The target is a bacterial protein annotated as 30S ribosomal protein S23, or possibly one domain of it. Its site is mostly helical, combining acidic and hydrophobic residues near the N-terminus with arginines from much later in the chain.

Target sequence: MKTYKELDAWQFSMFLAKKIYEITKSFPTYEQYGLSLQMQRAAVSVPSNIAEGSGRNHKKEFVQFLYHSRGSLLELETQVELSKMLDYLDEENYLEVSSLIKRTHRIINGLIFSLKNSPTTNNQQRTTAEE

Starting nanobody: DVQLVESGGGLVQPGGSLRLSCAASGFTDNKLAMGWFRQAPGKEREFIGAIFLSIGLIYYADSEQGRFTISRDNSKNTLYLQMNSLRPEDTAVYYCAKTGGDGYYISSEEYYDYWGQGTLVTVSS

Backbone model:
């Protein structure tokens, strides 16, 4: 049985979360329980929902958790943009994190698409059409 | 046009070390990962580990505990598998592979579109 740790979506989202912890270390101390904490929570939520969804018995449940992961990723993207506007992020870190968010987004979308077009669904449609 | 060529296989005594290389050419669409697999005589192909090229993250199969190390040389487009403390049960054809496929588990063969021809490693006294 394959574990959620073998999903590329989980691996990339864990790497993104680690990066968010690294960059928020340099935010002003008054953000410790503000923007820094909010970004860390959003970032951790992405791989957490992937792992939880992968443990469900049904692909439709897995997809619902992946929607939550994608929502958290968009929340994080918003917070990264705000961090740049507030001059908390230099250009290099901003571009690196933004690129990683975009790649993680594509990976999650690819997994969602794959699950919605599962062989079980295709087999049911194919059998009906032939009969 | 992606081509993968493994090298470095051969005969080695138990307890020995060997470093395999995978030379890659045609690296125009580097999606996610490269991996190492092996196939012992009469067995299914087994995942060893993979590296995510863009982030440098390395994942090893749970069964590979500390004897094997994956690395790469960016300047030469070469992936390495360092194998230490070799045992007779490590005798197999070793393959490198590169993603371009539709799978989402890095340990699955379907995740990889491009495969080398393999290099034989024989561990015997």
């Amino acid at each position: 049985m394959k574990t959620y740790k073998e999903l590329d979506a989980w691996q990339f989202s864990m790497f993104l979360a680690k990066k968010i912890y690294e960059i928020t270390k340099s935010f002003p101390t008054y953000e410790q329980y503000g923007l820094s904490l909010q970004m860390q929570r959003a970032a951790v939520s992405v791989p957490s929902n992937i792992a939880e969804g992968s443990g469900r018995n049904h692909k439709k449940e897995f997809v619902q958790f992946l929607y939550h992961s994608r929502g958290s990723l968009l929340e994080l993207e918003t917070q990264v943009e705000l961090s740049k506007m507030l001059d908390y992020l230099d250009e290099e870190n901003y571009l690196e994190v933004s690129s990683l968010i975009k790649r993680t987004h594509r990976i999650i979308n690819g997994l969602i698409f794959s699950l919605k077009n599962s062989p079980t669904t295709n087999n049911q449609q194919r059998t009906t059409a032939e009969e | 046009d992606v081509q993968l060529v493994e090298s470095g296989g051969g005969l080695v005594q138990p307890g020995g070390s060997l470093r395999l290389s995978c030379a890659a050419s045609g690296f125009t669409d580097n999606k996610l990962a490269m991996g190492w697999f092996r196939q012992a005589p009469g067995k299914e192909r087994e995942f060893i580990g993979a590296i995510f090229l863009s982030i440098g993250l390395i994942y090893y199969a749970d069964s590979e505990q500390g004897r094997f190390t994956i690395s790469r040389d960016n300047s030469k487009n070469t992936l390495y598998l360092q194998m230490n403390s070799l045992r007779p049960e490590d005798t197999a054809v070793y393959y490198c592979a590169k993603t371009g496929g539709d799978g989402y588990y890095i340990s699955s063969e379907e995740y990889y579109d491009y495969w080398g021809q393999g290099t034989l490693v024989t561990v015997s006294s």

Residues are numbered sequentially along each chain. All structures and binding outcomes here are computed, not measured.

What happens when the binder's Tyr59 goes to His and Ser107 to Asp? The mutant ranks lower than the start, which remains the running best. In CDR2, His59 gains a hydrogen bond to target Glu6 but loses tyrosine's contact with Lys5. In CDR3, Asp107 forms a salt bridge with target Lys2, yet replaces a hydrogen bond to Glu6 with a nearby like charge. Either edit could be responsible.

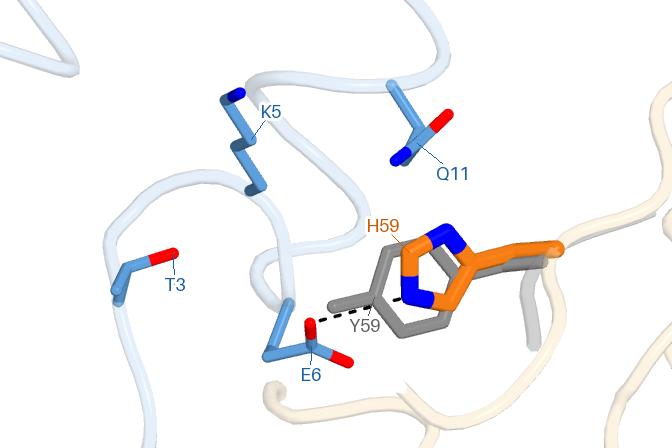
Tyr59 to His is shown with the old side chain gray, the new one orange, and target Thr3, Lys5, Glu6 and Gln11 blue. Only one of the repeated predictions is pictured each time, with dashes for its possible hydrogen bonds; some don't hold up in repeat predictions, and the text doesn't count them.

How does Phe52 to Tyr, in CDR2, fare? Predicted affinity is higher, and this becomes the running best. The ring still lies against target Asp8, Gln11 and Phe12, while the added hydroxyl hydrogen-bonds to Asp8. Gaining a polar partner without sacrificing packing probably explains the improvement.

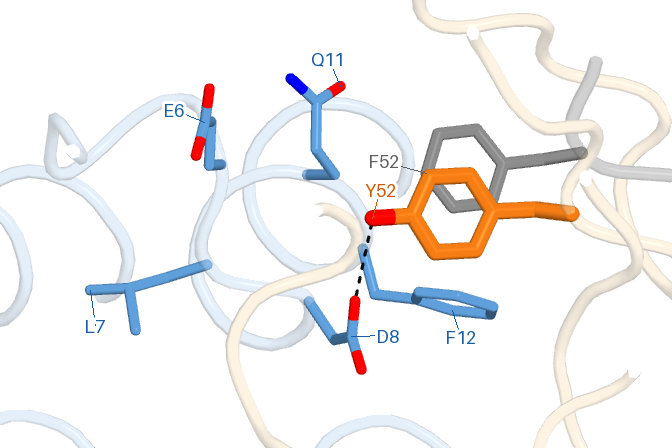
Phe52 to Tyr appears beside target Asp8, Gln11 and Phe12.

What does Tyr104 to Val do in CDR3? It is superior by the score and is carried forward. Valine keeps the backbone hydrogen bonding to target Asp8 and the contact with Leu111, giving up Ser114. Elsewhere, binder Ser54 bonds to target Arg103, and binder Tyr59 and Ser107 settle against target Lys5 and Glu6, respectively. The smaller side chain may let the loops seat better.

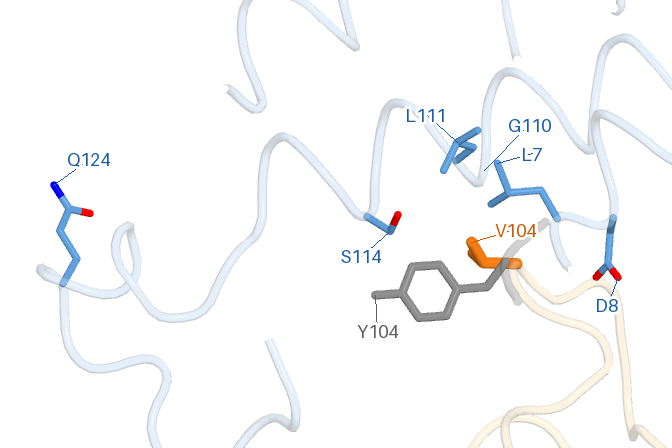
Tyr104 to Val is drawn with target Asp8, Leu111 and Ser114.

And Tyr59 to Lys? This mutant is inferior by the score and is set aside. Lysine still meets target Glu6 but no longer Lys5, and binder Ser54 loses its bond to target Arg103. An aromatic ring seems better at spanning these neighbouring target residues than a flexible, charged chain.

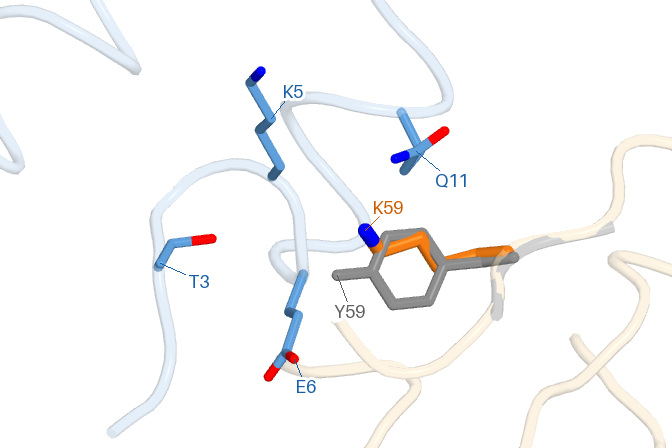
Tyr59 to Lys is seen near target Lys5 and Glu6.

What comes of combining Leu57 to Thr with Thr99 to Arg? The pair ranks higher, and both edits join the running best. In CDR2, Leu57 rested against target Gln11, whereas threonine only grazes Gln11 and Phe15. In CDR3, Thr99 had no lasting partner, but arginine reaches target Asp8 to form a salt bridge. Binder Asp102 also gains contact with target Ile107, and the Gly103 backbone bonds to target Asp8, although binder Leu32 and Ser107 lose some packing. The salt bridge is a plausible contributor, but this mutant cannot separate the edits.

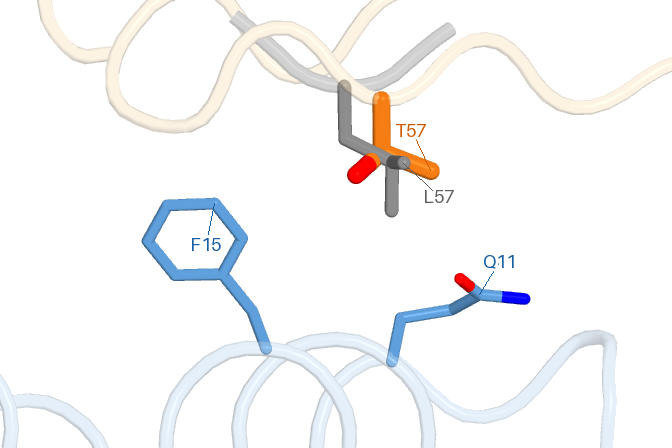
Leu57 to Thr is shown with target Gln11 and Phe15.

Does Asp102 to Glu, in CDR3, change anything? Predicted affinity is about the same, so aspartate stays. Either acid pairs with target Arg103 and Arg106 and touches Ile107, though with glutamate the binder's Gly103 loses its bond to target Asp8. The flexible arginines presumably accommodate either length.

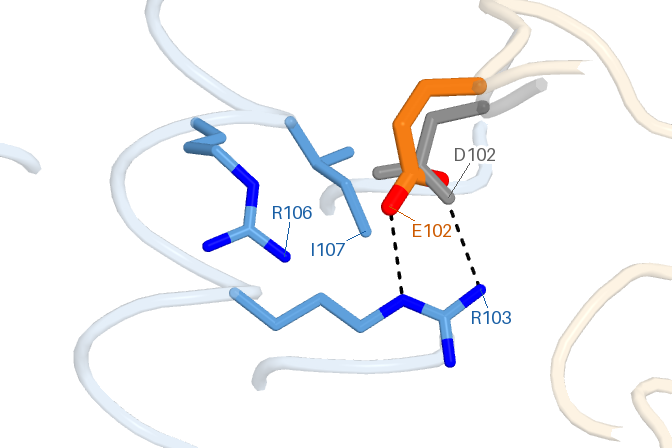
Asp102 to Glu appears with target Arg103, Arg106 and Ile107.

Where do Ile55 to Trp and Ile106 to Ser leave the design? It ranks far lower than the running best. In CDR2, Trp55 adds target Gln11 to isoleucine's contacts with Phe12 and Phe15. In CDR3, Ser106 keeps the backbone pairing with target Glu6 and adds a hydrogen bond there, but loses the packing against Glu6 and the backbone bond to Asp8. The binder shifts, its Lys31 and Ser54 release target Arg103, and its Tyr52 stops packing against target Asp8. Added bulk at one position or lost bulk at the other could be the cause.

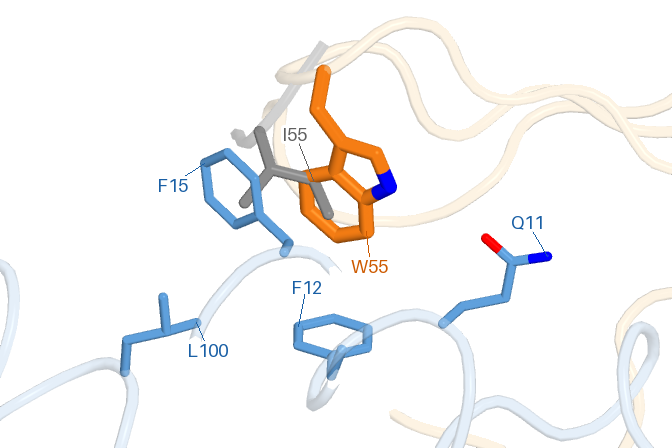
Ile55 to Trp is drawn among target Gln11, Phe12, Phe15 and Leu100.

What about Ser108 to Thr? The ranking is essentially unchanged, and serine is kept. Either residue at this CDR3 position only brushes target Lys2, so an extra methyl group probably has little to act on.

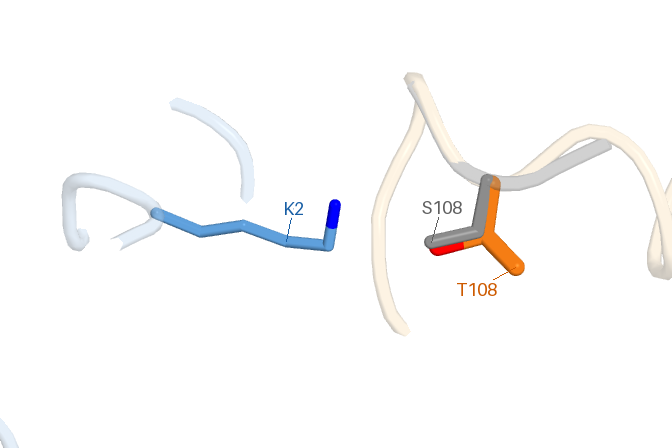
Ser108 to Thr is seen beside target Lys2.

How do Asp102 to Glu and Val104 to Leu perform together? They are about level with the running best by the score, and neither is adopted. Leucine adds target Gly110 to valine's contact with Leu111. Glu102 retains the arginine salt bridges but leaves target Ile107 and approaches the like charge of Asp8, which loses its bond from binder Gly103. Small gains and losses may cancel.

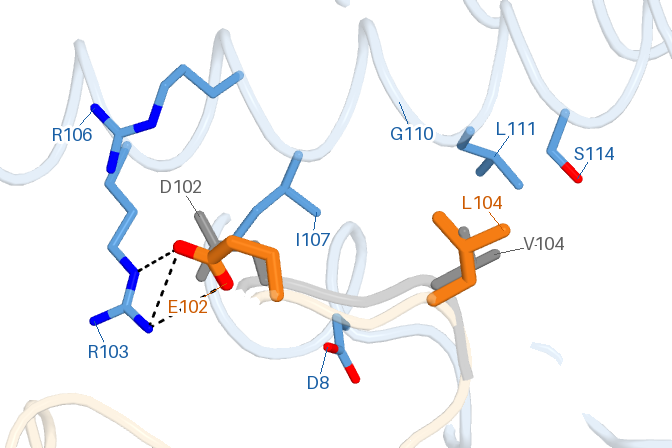
Val104 to Leu and Asp102 to Glu are shown with target Asp8, Arg103, Arg106, Gly110 and Leu111.

What follows from Lys31 to Trp with Tyr105 to Asp? Predicted affinity is far lower, and both are dropped. In CDR1, the Lys31 backbone bonded to target Arg103, while in CDR3, Tyr105 lay against target Lys2, Glu6 and Leu7. Neither replacement holds a stable contact, and the binder moves on the target. A short acid is probably a poor substitute for a ring beside target Glu6, though the tryptophan may share the blame.

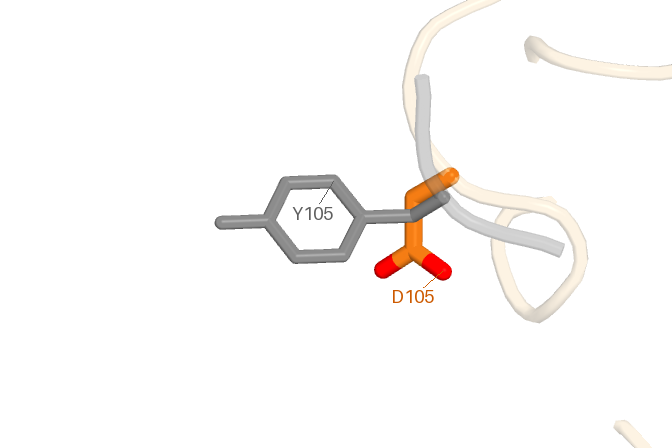
Tyr105 to Asp is shown with the old binder laid onto the new pose and no target residue close enough to draw.

What is the effect of Arg99 to Asn? By the score it is far inferior, so arginine remains. The shorter, neutral asparagine loses the salt bridge to target Asp8 and finds no steady partner. Binder Ile106 also loses its backbone bond to that aspartate, and new contacts from binder Tyr111 and Ser107 evidently do not compensate. This single edit supports the importance of Arg99.

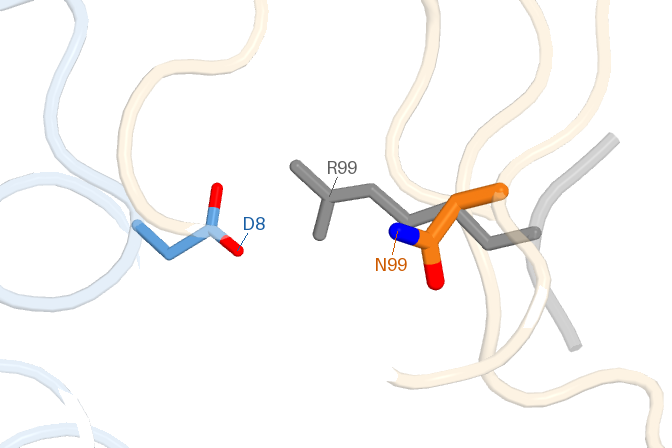
Arg99 to Asn appears next to target Asp8.

How does the design respond to Tyr59 to Asn plus Gly103 to Leu? The mutant ranks far lower and is discarded. Asn59 trades packing against target Lys5 and Glu6 for a hydrogen bond to the Lys5 backbone. In CDR3, Leu103 presses against target Asp8, Phe12 and Ile107 but lacks glycine's backbone bond to Asp8. Losing the ring and crowding a charged group with a hydrophobic side chain could both be costly.

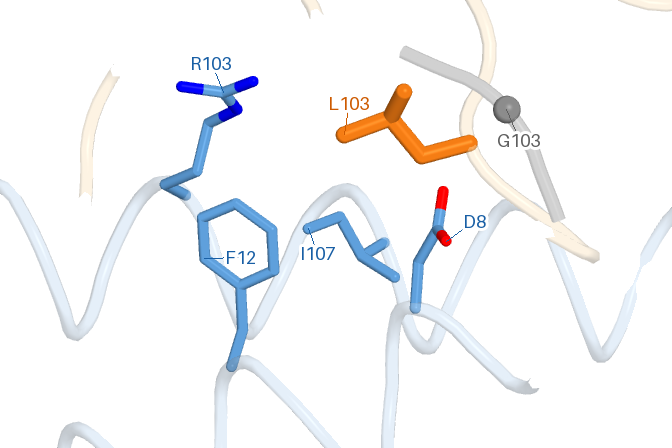
Gly103 to Leu is drawn with target Asp8, Phe12, Arg103 and Ile107.

Does Ser54 to Asp, in CDR2, make a difference? Predicted affinity hardly moves, and serine stays. The hydrogen bond to target Arg103 becomes a salt bridge, and aspartate also touches target Phe12. Meanwhile, binder Asp102 leaves target Ile107 and binder Gly103 releases target Asp8, which may offset the gain.

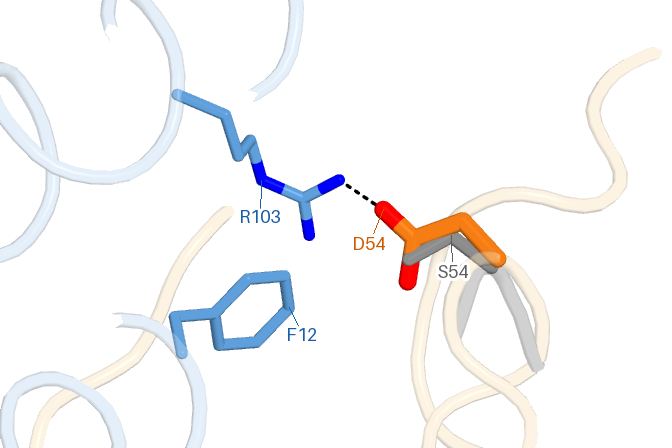
Ser54 to Asp is seen with target Phe12 and Arg103.

Where does Tyr105 to Trp land? It ranks about level with the running best, which keeps tyrosine. Both rings cover target Lys2, Glu6 and Leu7, suggesting that either supplies enough aromatic surface.

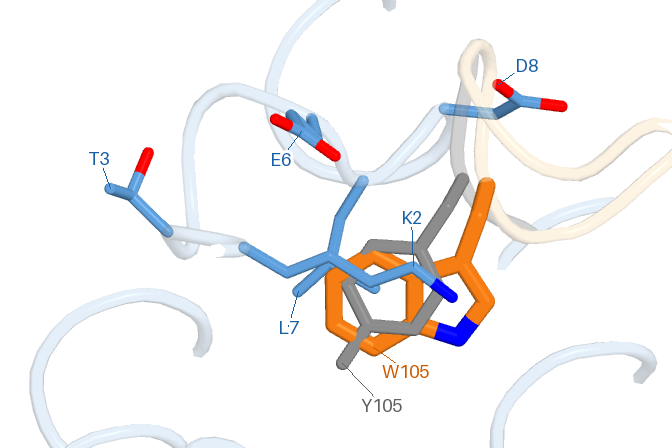
Tyr105 to Trp appears beside target Lys2, Glu6 and Leu7.

What if Tyr52 returns to Phe while Asp102 goes to Glu? The mutant roughly ties by the score and is not taken up. Phe52 keeps its packing but loses the hydrogen bond to target Asp8. Glu102 holds its salt bridges, nears the like charge of Asp8, and picks up the target's tail at Arg126, Thr127 and Thr128. These tail contacts might compensate for the missing hydroxyl, although they did not appear with Glu102 alone.

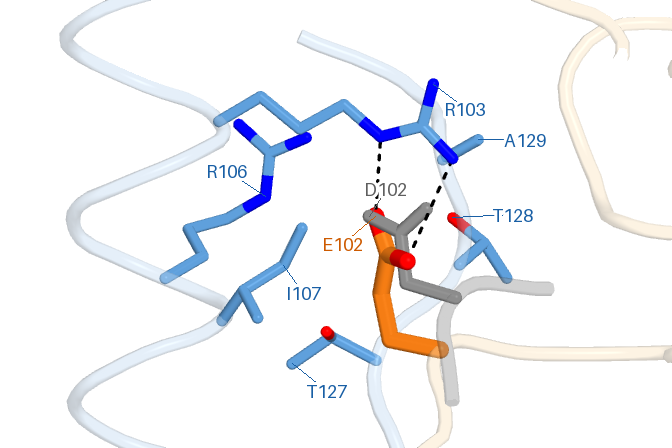
Asp102 to Glu is shown with target Arg103, Arg106, Ile107, Thr127 and Thr128.

The best design overall carries Phe52 to Tyr, Leu57 to Thr, Thr99 to Arg and Tyr104 to Val. It ranks far higher than the start, and its interface is predicted with confidence.

Final sequence: DVQLVESGGGLVQPGGSLRLSCAASGFTDNKLAMGWFRQAPGKEREFIGAIYLSIGTIYYADSEQGRFTISRDNSKNTLYLQMNSLRPEDTAVYYCAKRGGDGVYISSEEYYDYWGQGTLVTVSS

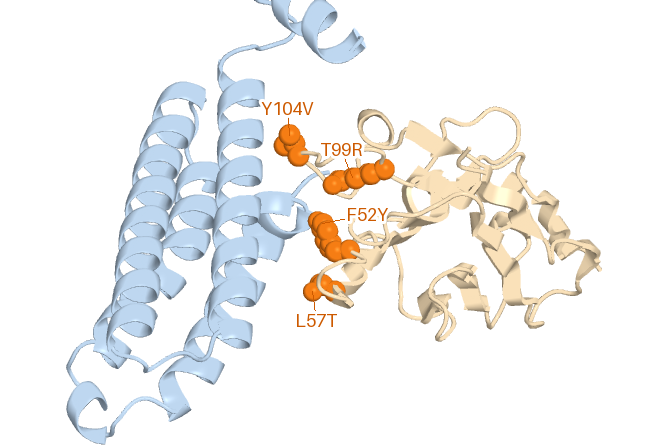
The whole final complex is shown with the target pale blue, the binder pale orange and the side chains that differ from the start as orange spheres.

The predictions favor a binder that surrounds target Asp8 with polar partners: a long, positive side chain at binder position 99, a tyrosine hydroxyl at 52, and the CDR3 backbone at Gly103, Val104 and Ile106. Around this centre they favor aromatic rings at 59 and 105 against the target's N-terminal stretch, and an aliphatic residue at 104 against target Leu111. Binder Ile55 covers target Phe12 and Phe15, while either acid at 102 pairs with target Arg103 and Arg106. Position 54 accepts serine or aspartate, and 108 serine or threonine.

The clearest things to avoid are a short, neutral residue at 99 and loss of the ring at 59. On the less certain evidence of paired edits, the predictions also disfavor extra bulk at 31, 55 or 103, a small polar residue at 106, and acids at 105 or 107, close to the target's Glu6.